Designing a nanobody against ribosomal RNA small subunit methyltransferase I

The target is ribosomal RNA small subunit methyltransferase I, a bacterial enzyme that methylates 16S rRNA.

Target sequence: MAKISFKVVSIPGQLYIVSTPIGNLEDISIRALNVLKEVDLIACENIGLSGRLLKKYDIQTKRIKYSDHNESYKSNKIVDLIAKGKNIALISDAGTPCISDPGYRLVNKANRRSIKVNSIPGPSSVISSLSVSGLPTDRFMFLGFVPKKKGRKKFLQYMSEIKNSTLVVFESPVRFIKLLNDIKIYLGNRIISVCREITKVYDEVYLGTVEECLTHFSEKTVKGEITIVISKEGYRL

Starting nanobody (VHH): QVQLVESGGGLVQAGGSLRLSCAASGFFDEYAALYWYRQAPGKEREWVAAIDYDDGDTEYADSVKGRFTISRDNAKNTVYLQMNSLKPEDTAVYYCYVDGDADYWGQGTQVTVSA

The two are predicted to dock like this:
């Protein structure tokens, strides 16, 4: 007697937006694992980086590259494959795809073709950082990475104009101290929460004024992507 | 590992034509594509055209549609960019790129279009 297979990916021709760990590989959901095993292809930003996760969980599914460099063409190719009946998952290097990661154009194109786009929820460095920040989270604005040079001044001025919301930005370790100084200049000595290495061995959340953060981090070697949660104007501990 | 060697760049007058070549070696999976990108001085690198390595499907940036044609020669493992009706704004370093198991870039070839 043949048994009915209870697959999570049972209907052909769909796109799955799959959140993955931001540092601890155990943070992947059971549903994400099942989807990644069952789709025809996994579109991923960096094939090498995704390999550790997929190997840990014995996921054999074929990977194809999907990054900022190939998004213009590859998004059309992926939608055409899905239209022909392929089930395809999108992952980023870490966290939730399309959020400061490639994938928005793919999702937009899929929607315009009436392709079902499925959210497989999970880790996000933005949400994780807010949840441990110790700052108000009733209203927040995620602004992405702070620009390196062109448009940086205007971006910082724009941030200073947002007075009634918690702000969240990403920064690289190389520019982190410069950003703290820029925040002090443009926004003032705000209360901020610096979140780094969340879910990893050297996980740190430091809450203080910009000046306290400058003192704390100036003599440290800071590694990895940094999330800075910035209190609204006038907020006091 | 993929290696890419561009050739065919040079100086050409506006309205002229030029053909770029990208010789590719190494392993490609069936979903890889070869791309032409360009970067003008002081500008960001921009996508120009792509060709699918498996089925030969092509696509072009709006700025070059109808003027540029990407093609391949399977026997030589070479991809071409035929550039017609060239304009001064086409002046750039042209790069080939392959999205294999990593990002593979060529060294680039200069195209200069004089008014």
């Amino acid at each position: 007697m043949a048994k009915i297979s209870f697959k999570v990916v049972s209907i052909p021709g769909q796109l799955y937006i799959v959140s993955t760990p931001i540092g601890n590989l155990e943070d992947i959901s059971i549903r994400a694992l099942n989807v990644l095993k069952e789709v025809d292809l996994i579109a991923c930003e960096n094939i090498g980086l995704s390999g550790r996760l997929l190997k840990k969980y014995d996921i054999q599914t074929k990977r194809i590259k999907y990054s900022d460099h190939n998004e213009s063409y590859k998004s059309n190719k992926i939608v055409d494959l899905i239209a022909k009946g392929k089930n395809i998952a999108l992952i980023s290097d870490a966290g939730t795809p399309c959020i400061s990661d490639p994938g928005y154009r793919l999702v937009n194109k899929a929607n315009r073709r009436s392709i079902k786009v499925n959210s497989i929820p999970g880790p996000s460095s933005v949400i994780s950082s807010l949840s441990v920040s110790g700052l108000p989270t009733d209203r927040f604005m995620f602004l992405g990475f702070v620009p390196k040079k062109k448009g940086r001044k205007k971006f910082l001025q724009y941030m200073s104009e947002i007075k009634n919301s918690t702000l969240v930005v990403f920064e690289s370790p190389v520019r982190f101290i410069k950003l703290l100084n820029d925040i002090k200049i443009y926004l003032g000595n705000r209360i901020i929460s610096v979140c780094r290495e969340i879910t990893k061995v050297y996980d740190e959340v430091y809450l203080g004024t910009v000046e306290e953060c400058l003192t704390h981090f100036s003599e440290k070697t800071v590694k990895g992507e940094i999330t800075i949660v910035i209190s609204k104007e006038g907020y006091r501990l | 590992q993929v290696q890419l060697v561009e050739s065919g760049g040079g100086l050409v007058q506006a309205g002229g034509s030029l053909r770029l070549s990208c010789a590719a070696s190494g392993f490609f999976d069936e979903y890889a594509a070869l791309y032409w990108y360009r970067q003008a001085p002081g500008k960001e690198r921009e996508w120009v055209a792509a060709i699918d390595y498996d089925d030969g499907d092509t696509e072009y940036a709006d700025s070059v549609k109808g003027r540029f044609t990407i093609s391949r020669d399977n026997a030589k493992n070479t991809v071409y960019l035929q550039m017609n009706s060239l304009k001064p704004e086409d002046t750039a370093v042209y790069y080939c790129y392959v999205d294999g198991d990593a990002d593979y870039w060529g060294q680039g070839t200069q195209v200069t279009v004089s008014a």

The site on the target spans strand residues L41, I64 and K65, loop residues K62, S67, H69, N70, S72, Y73 and K86, and helix residues I47, K74, N76, K77 and L81. Numbering runs sequentially along each chain, without an antibody scheme.

None of these binders has been made or tested; all structures and binding effects are predictions. Each step applies substitutions to the parent, meaning the best design so far, and is compared with it.

1. D101->E lengthens a CDR3 aspartate that only grazes target I47. Computed binding goes down, and the variant has no reliable pose. The charge is unchanged, and so faint a contact does not explain the loss.

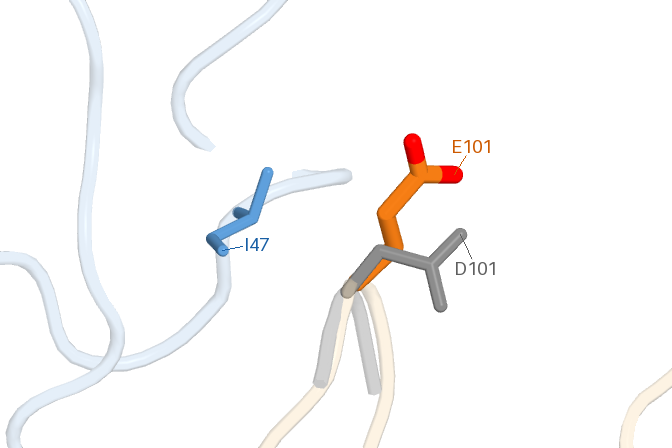
D101->E beside target I47, with the old side chain gray, the new one orange and target residues blue. Only one of the repeated predictions is pictured each time, with dashes for its possible hydrogen bonds; only those that persist from model to model count as bonds in the text.

2. A33->V enlarges a CDR1 alanine that rests against target Y73. This is predicted to be deleterious, and the model cannot place the binder with confidence. A branched side chain may need more room than the target ring leaves.

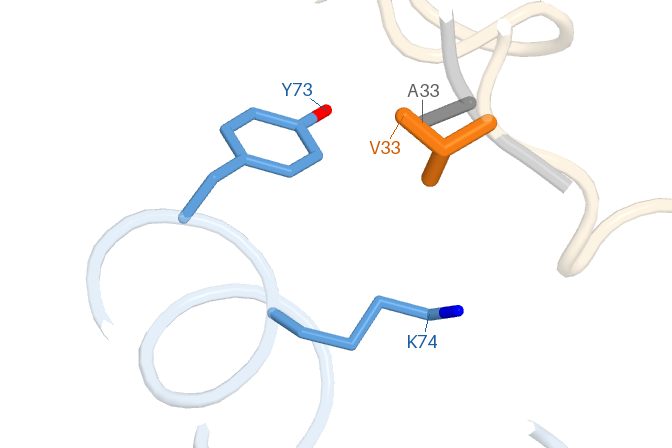
A33->V with target Y73 and K74.

3. Y35->A removes a CDR1 ring that lies against target N70 and Y73. Computed binding goes up sharply, and this becomes the parent. A35 still touches Y73, while binder W47 gains contact with Y73, binder D54 forms a salt bridge to target K77, and binder E59 settles against target N76. The tyrosine probably props the surfaces apart, so trimming it lets other residues engage.

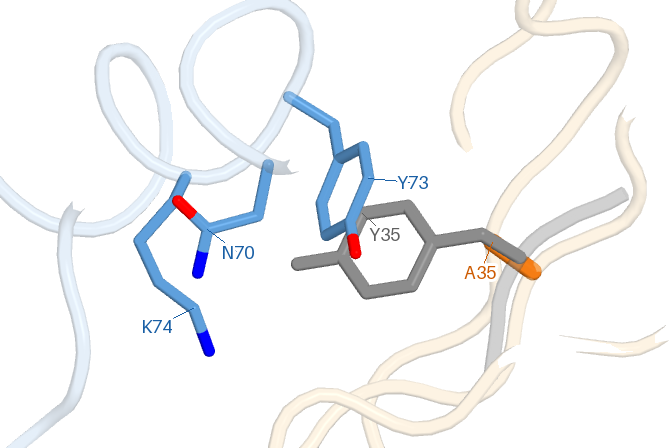
Y35->A with target N70, Y73 and K74.

4. D103->N neutralizes a CDR3 aspartate that touches target K65 and H69 and forms a salt bridge with the lysine. It is predicted to diminish binding greatly, leaving no dependable pose. Since asparagine is nearly the same size, the missing charge is the likely cause.

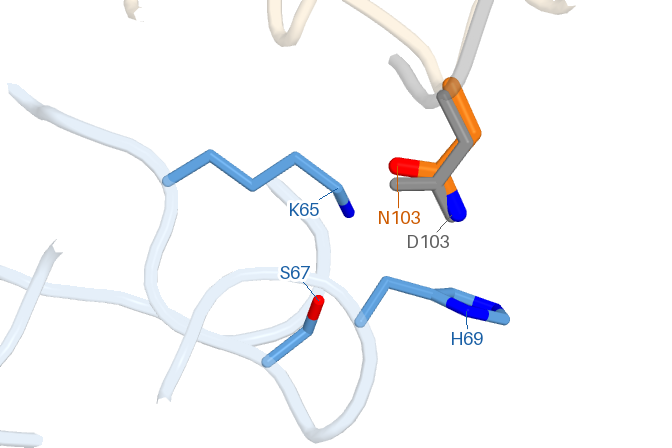
D103->N laid onto the parent's pose, with target K65, S67 and H69.

5. D55->A + G100->E + D103->G alters CDR2 and CDR3. Binder D55 pairs with target K77, G100 brushes target I47 and K65, and D103 engages target K65 and H69. The set is predicted to be strongly deleterious, and its placement is uncertain. Lost salt bridges would fit step 4, though the individual effects cannot be separated.

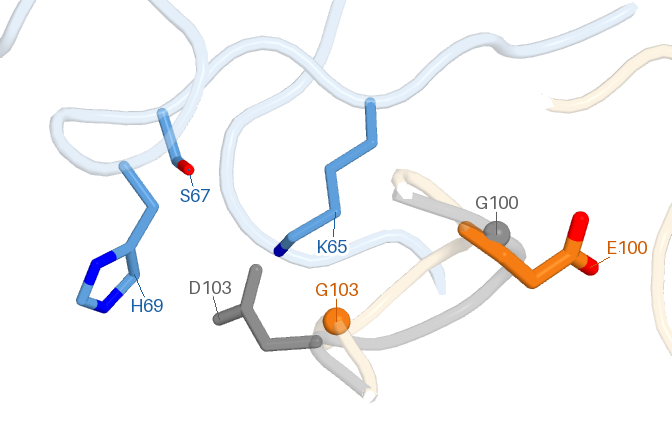
G100->E + D103->G laid onto the parent's pose, with target K65, S67 and H69.

6. D57->G removes a CDR2 side chain with no persistent target contact. The change is predicted to boost binding and is carried forward. Glycine makes no lasting contact either, and binder D103 and W105 lose their packing against target K65 and H69, respectively, although the K65 salt bridge stays. The contacts do not explain the gain; extra backbone freedom is one possibility.

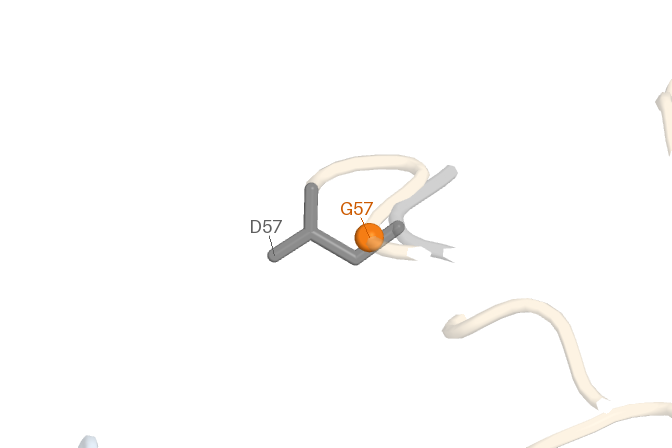
D57->G, with no target residue near enough to draw.

7. Y31->A + D54->R + D55->Q changes CDR1 and CDR2. Binder Y31 nestles among target L41, K62, I64 and L81 and has a backbone hydrogen bond to K74, while both aspartates pair with target K77. Computed binding falls steeply, and no trustworthy pose emerges. Stripping hydrophobic contact and bringing a positive charge toward a lysine could both contribute.

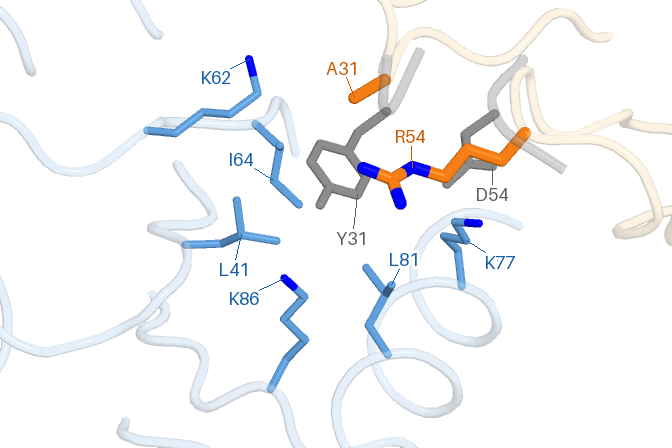
Y31->A + D54->R laid onto the parent's pose, with target L41, K62, I64, K77 and L81.

8. E30->Q + A33->P + D99->N replaces binder E30, which touches target K62, A33, which touches target Y73, and D99, which hydrogen-bonds to target N70 and Y73 and forms a salt bridge with K74. Together they are predicted to diminish binding severely, with no settled pose. Losing the D99 charge is a plausible cause, but proline could also distort CDR1.

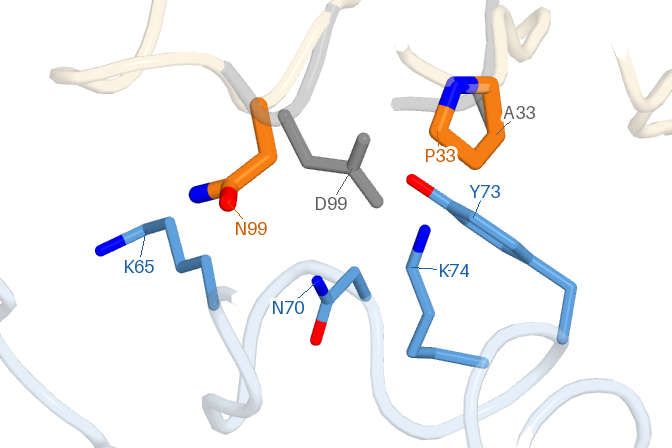
A33->P + D99->N laid onto the parent's pose, with target K65, N70, Y73 and K74.

9. A32->Y + D99->S + D103->V enlarges a CDR1 alanine that just reaches target K74 and replaces the CDR3 aspartates paired with target K74 and K65. The predicted effect is strongly deleterious, and the binding mode is unresolved. Neither serine nor valine can form a salt bridge, which may account for it, although the added ring might also crowd the interface.

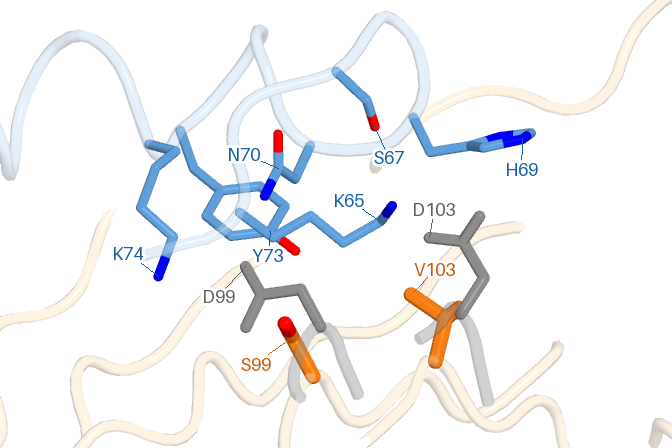
D99->S + D103->V laid onto the parent's pose, with target K65, H69, N70, Y73 and K74.

10. D99->Q changes only the aspartate that links to target N70, Y73 and K74. Computed binding goes far down, without a reliable pose. This isolates position 99 and suggests a shared cause with steps 8 and 9: glutamine, asparagine and serine can all hydrogen-bond, but none offers K74 a negative charge.

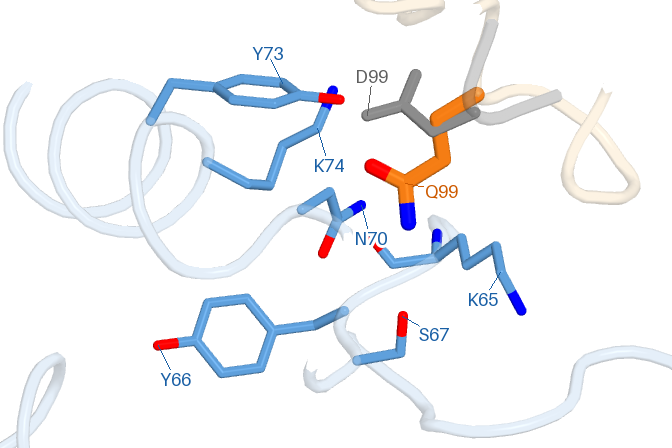
D99->Q laid onto the parent's pose, with target residues including N70, Y73 and K74.

11. F28->I swaps hydrophobic residues at a CDR1 position with no consistent target contact. It is predicted to be neutral, so the parent stays. Isoleucine also finds no regular partner, which probably explains the indifference.

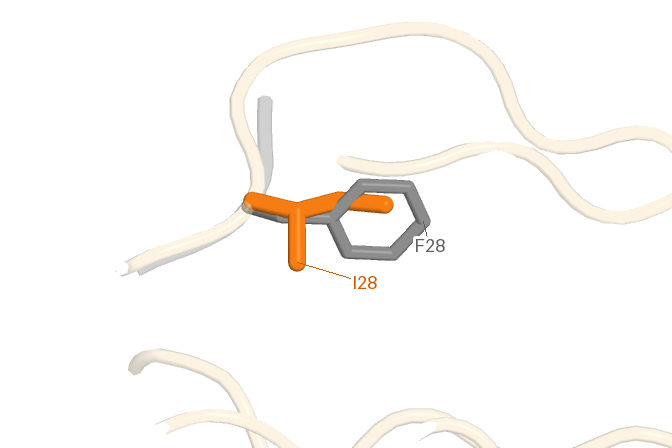
F28->I, with no target residue close enough to show.

12. F28->I + D52->F + G100->T combines that swap with changes to CDR2 D52, which forms a salt bridge with target K77, and CDR3 G100, which skims target I47 and K65. The combination is predicted to be beneficial, and all three enter the parent. F52 lies against target Y73, K74 and K77, T100 remains marginal, and I28 still lacks a partner. Binder E59 also no longer sits close to the like-charged target D80. Since F28->I alone is neutral, the gain plausibly comes from the ring covering tyrosine and the lysines' hydrocarbon stems, but no variant isolates it.

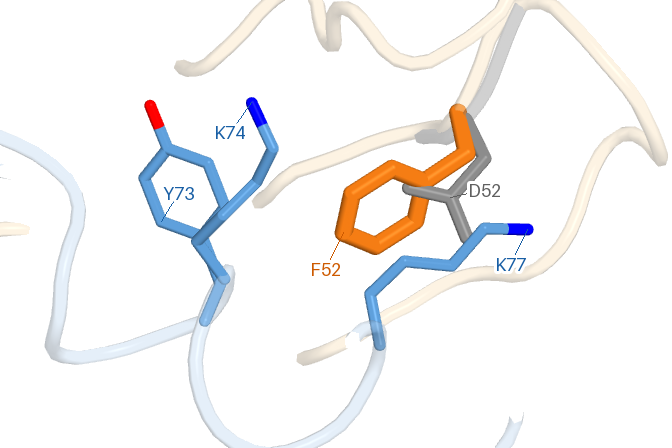
D52->F with target Y73, K74 and K77.

13. D29->F puts a ring in place of the CDR1 aspartate paired with target K62. Computed binding drops heavily, and the binder cannot be placed reliably. The same exchange is accommodated at position 52, perhaps because binder D54 and D55 still pair with target K77, whereas K62 loses its salt-bridge partner.

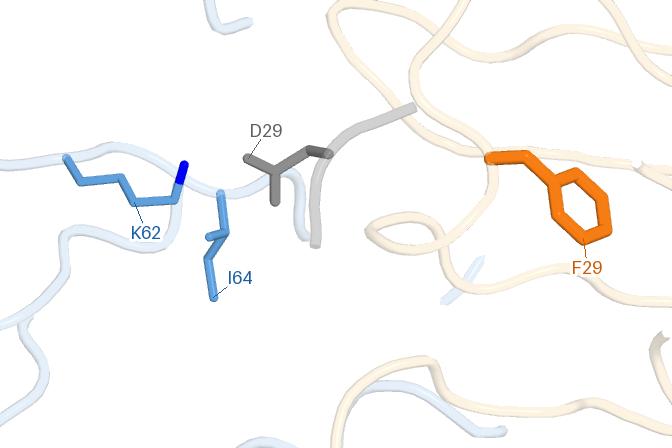
D29->F laid onto the parent's pose, with target K62 and I64.

14. A35->F returns a ring to the position where alanine touches target Y73. This is predicted to be highly deleterious, with no convincing pose. Both phenylalanine and tyrosine fare much worse than alanine, which points to bulk as the problem more than the tyrosine hydroxyl.

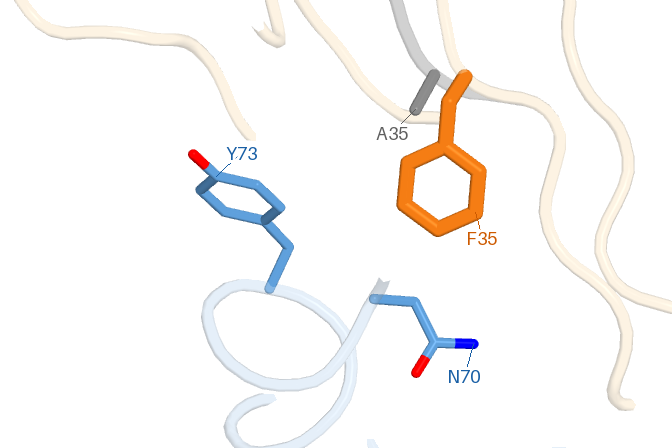
A35->F with target N70 and Y73.

15. Y31->Q replaces the ring lying among target L41, K62, I64 and L81. It is predicted to diminish binding. Q31 keeps the backbone hydrogen bond to target K74 but packs only against I64, and binder E59 is again near target D80. A slimmer, polar side chain probably covers this largely hydrophobic patch poorly.

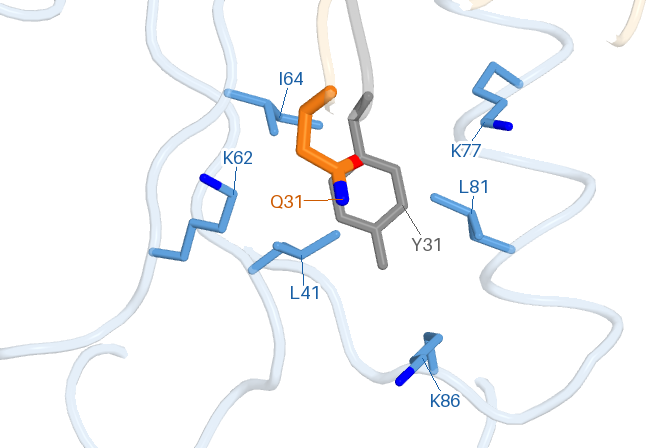
Y31->Q with target residues including L41, K62, I64 and L81.

16. E59->Y replaces a CDR2 glutamate that touches target Y73 and N76 and hydrogen-bonds to the latter. Computed binding is essentially unchanged, and the parent is retained. Y59 touches N76 and hydrogen-bonds to target D80, while binder E30 gains contact with target K62, and binder Y37 and Y97 with target Y73. The new interactions seem merely to offset those given up.

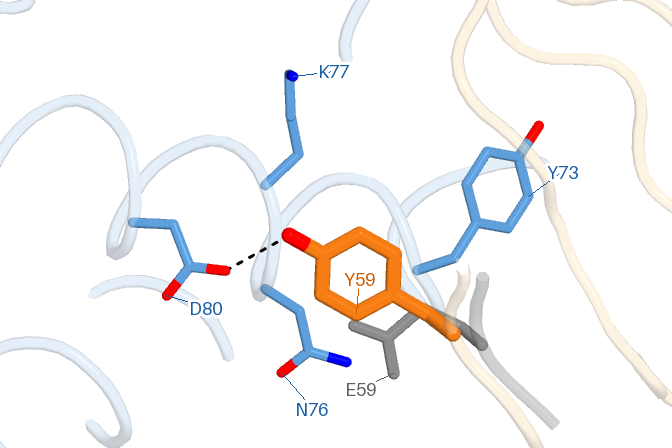
E59->Y with target Y73, N76, K77 and D80.

The best design comes from step 12 and carries F28->I + Y35->A + D52->F + D57->G + G100->T. Its predicted binding is far better than that of the starting nanobody, and its interface is modelled with confidence.

Final sequence: QVQLVESGGGLVQAGGSLRLSCAASGFIDEYAALAWYRQAPGKEREWVAAIFYDDGGTEYADSVKGRFTISRDNAKNTVYLQMNSLKPEDTAVYYCYVDTDADYWGQGTQVTVSA

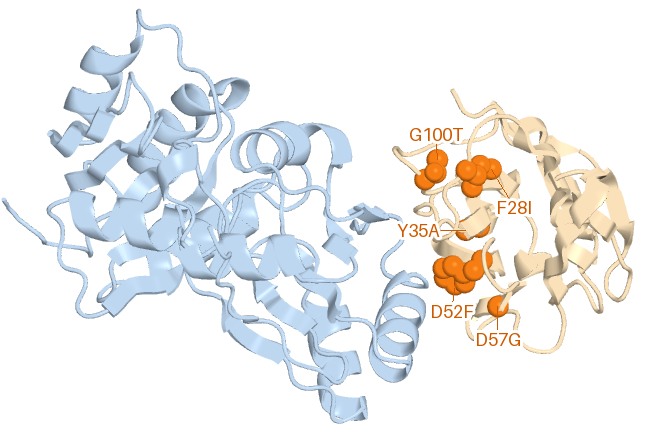
The final complex, with the target pale blue, the binder pale orange and side chains that differ from the start as orange spheres.

Against this target, the predictions favor a binder that meets the lysines with acids: D29 for target K62, D103 for K65, D99 for K74, and D54 and D55 for K77. Single substitutions support D29, D99 and D103, whereas the evidence for D54 and D55 comes from modelled contacts and combined changes.

They also favor an aromatic residue at binder position 31, over target L41, I64 and L81, and small residues at 33 and 35, leaving room for target Y73 to sit against binder W47, A50 and F52. Binder Y37, Y97 and D103 hold target H69. Glycine is preferred to aspartate at 57, while 28 and 59 tolerate the alternatives tried. The changes to avoid are neutralizing the aspartates at 29, 99 or 103, lengthening D101, removing the ring at 31, and adding bulk at 33 or 35.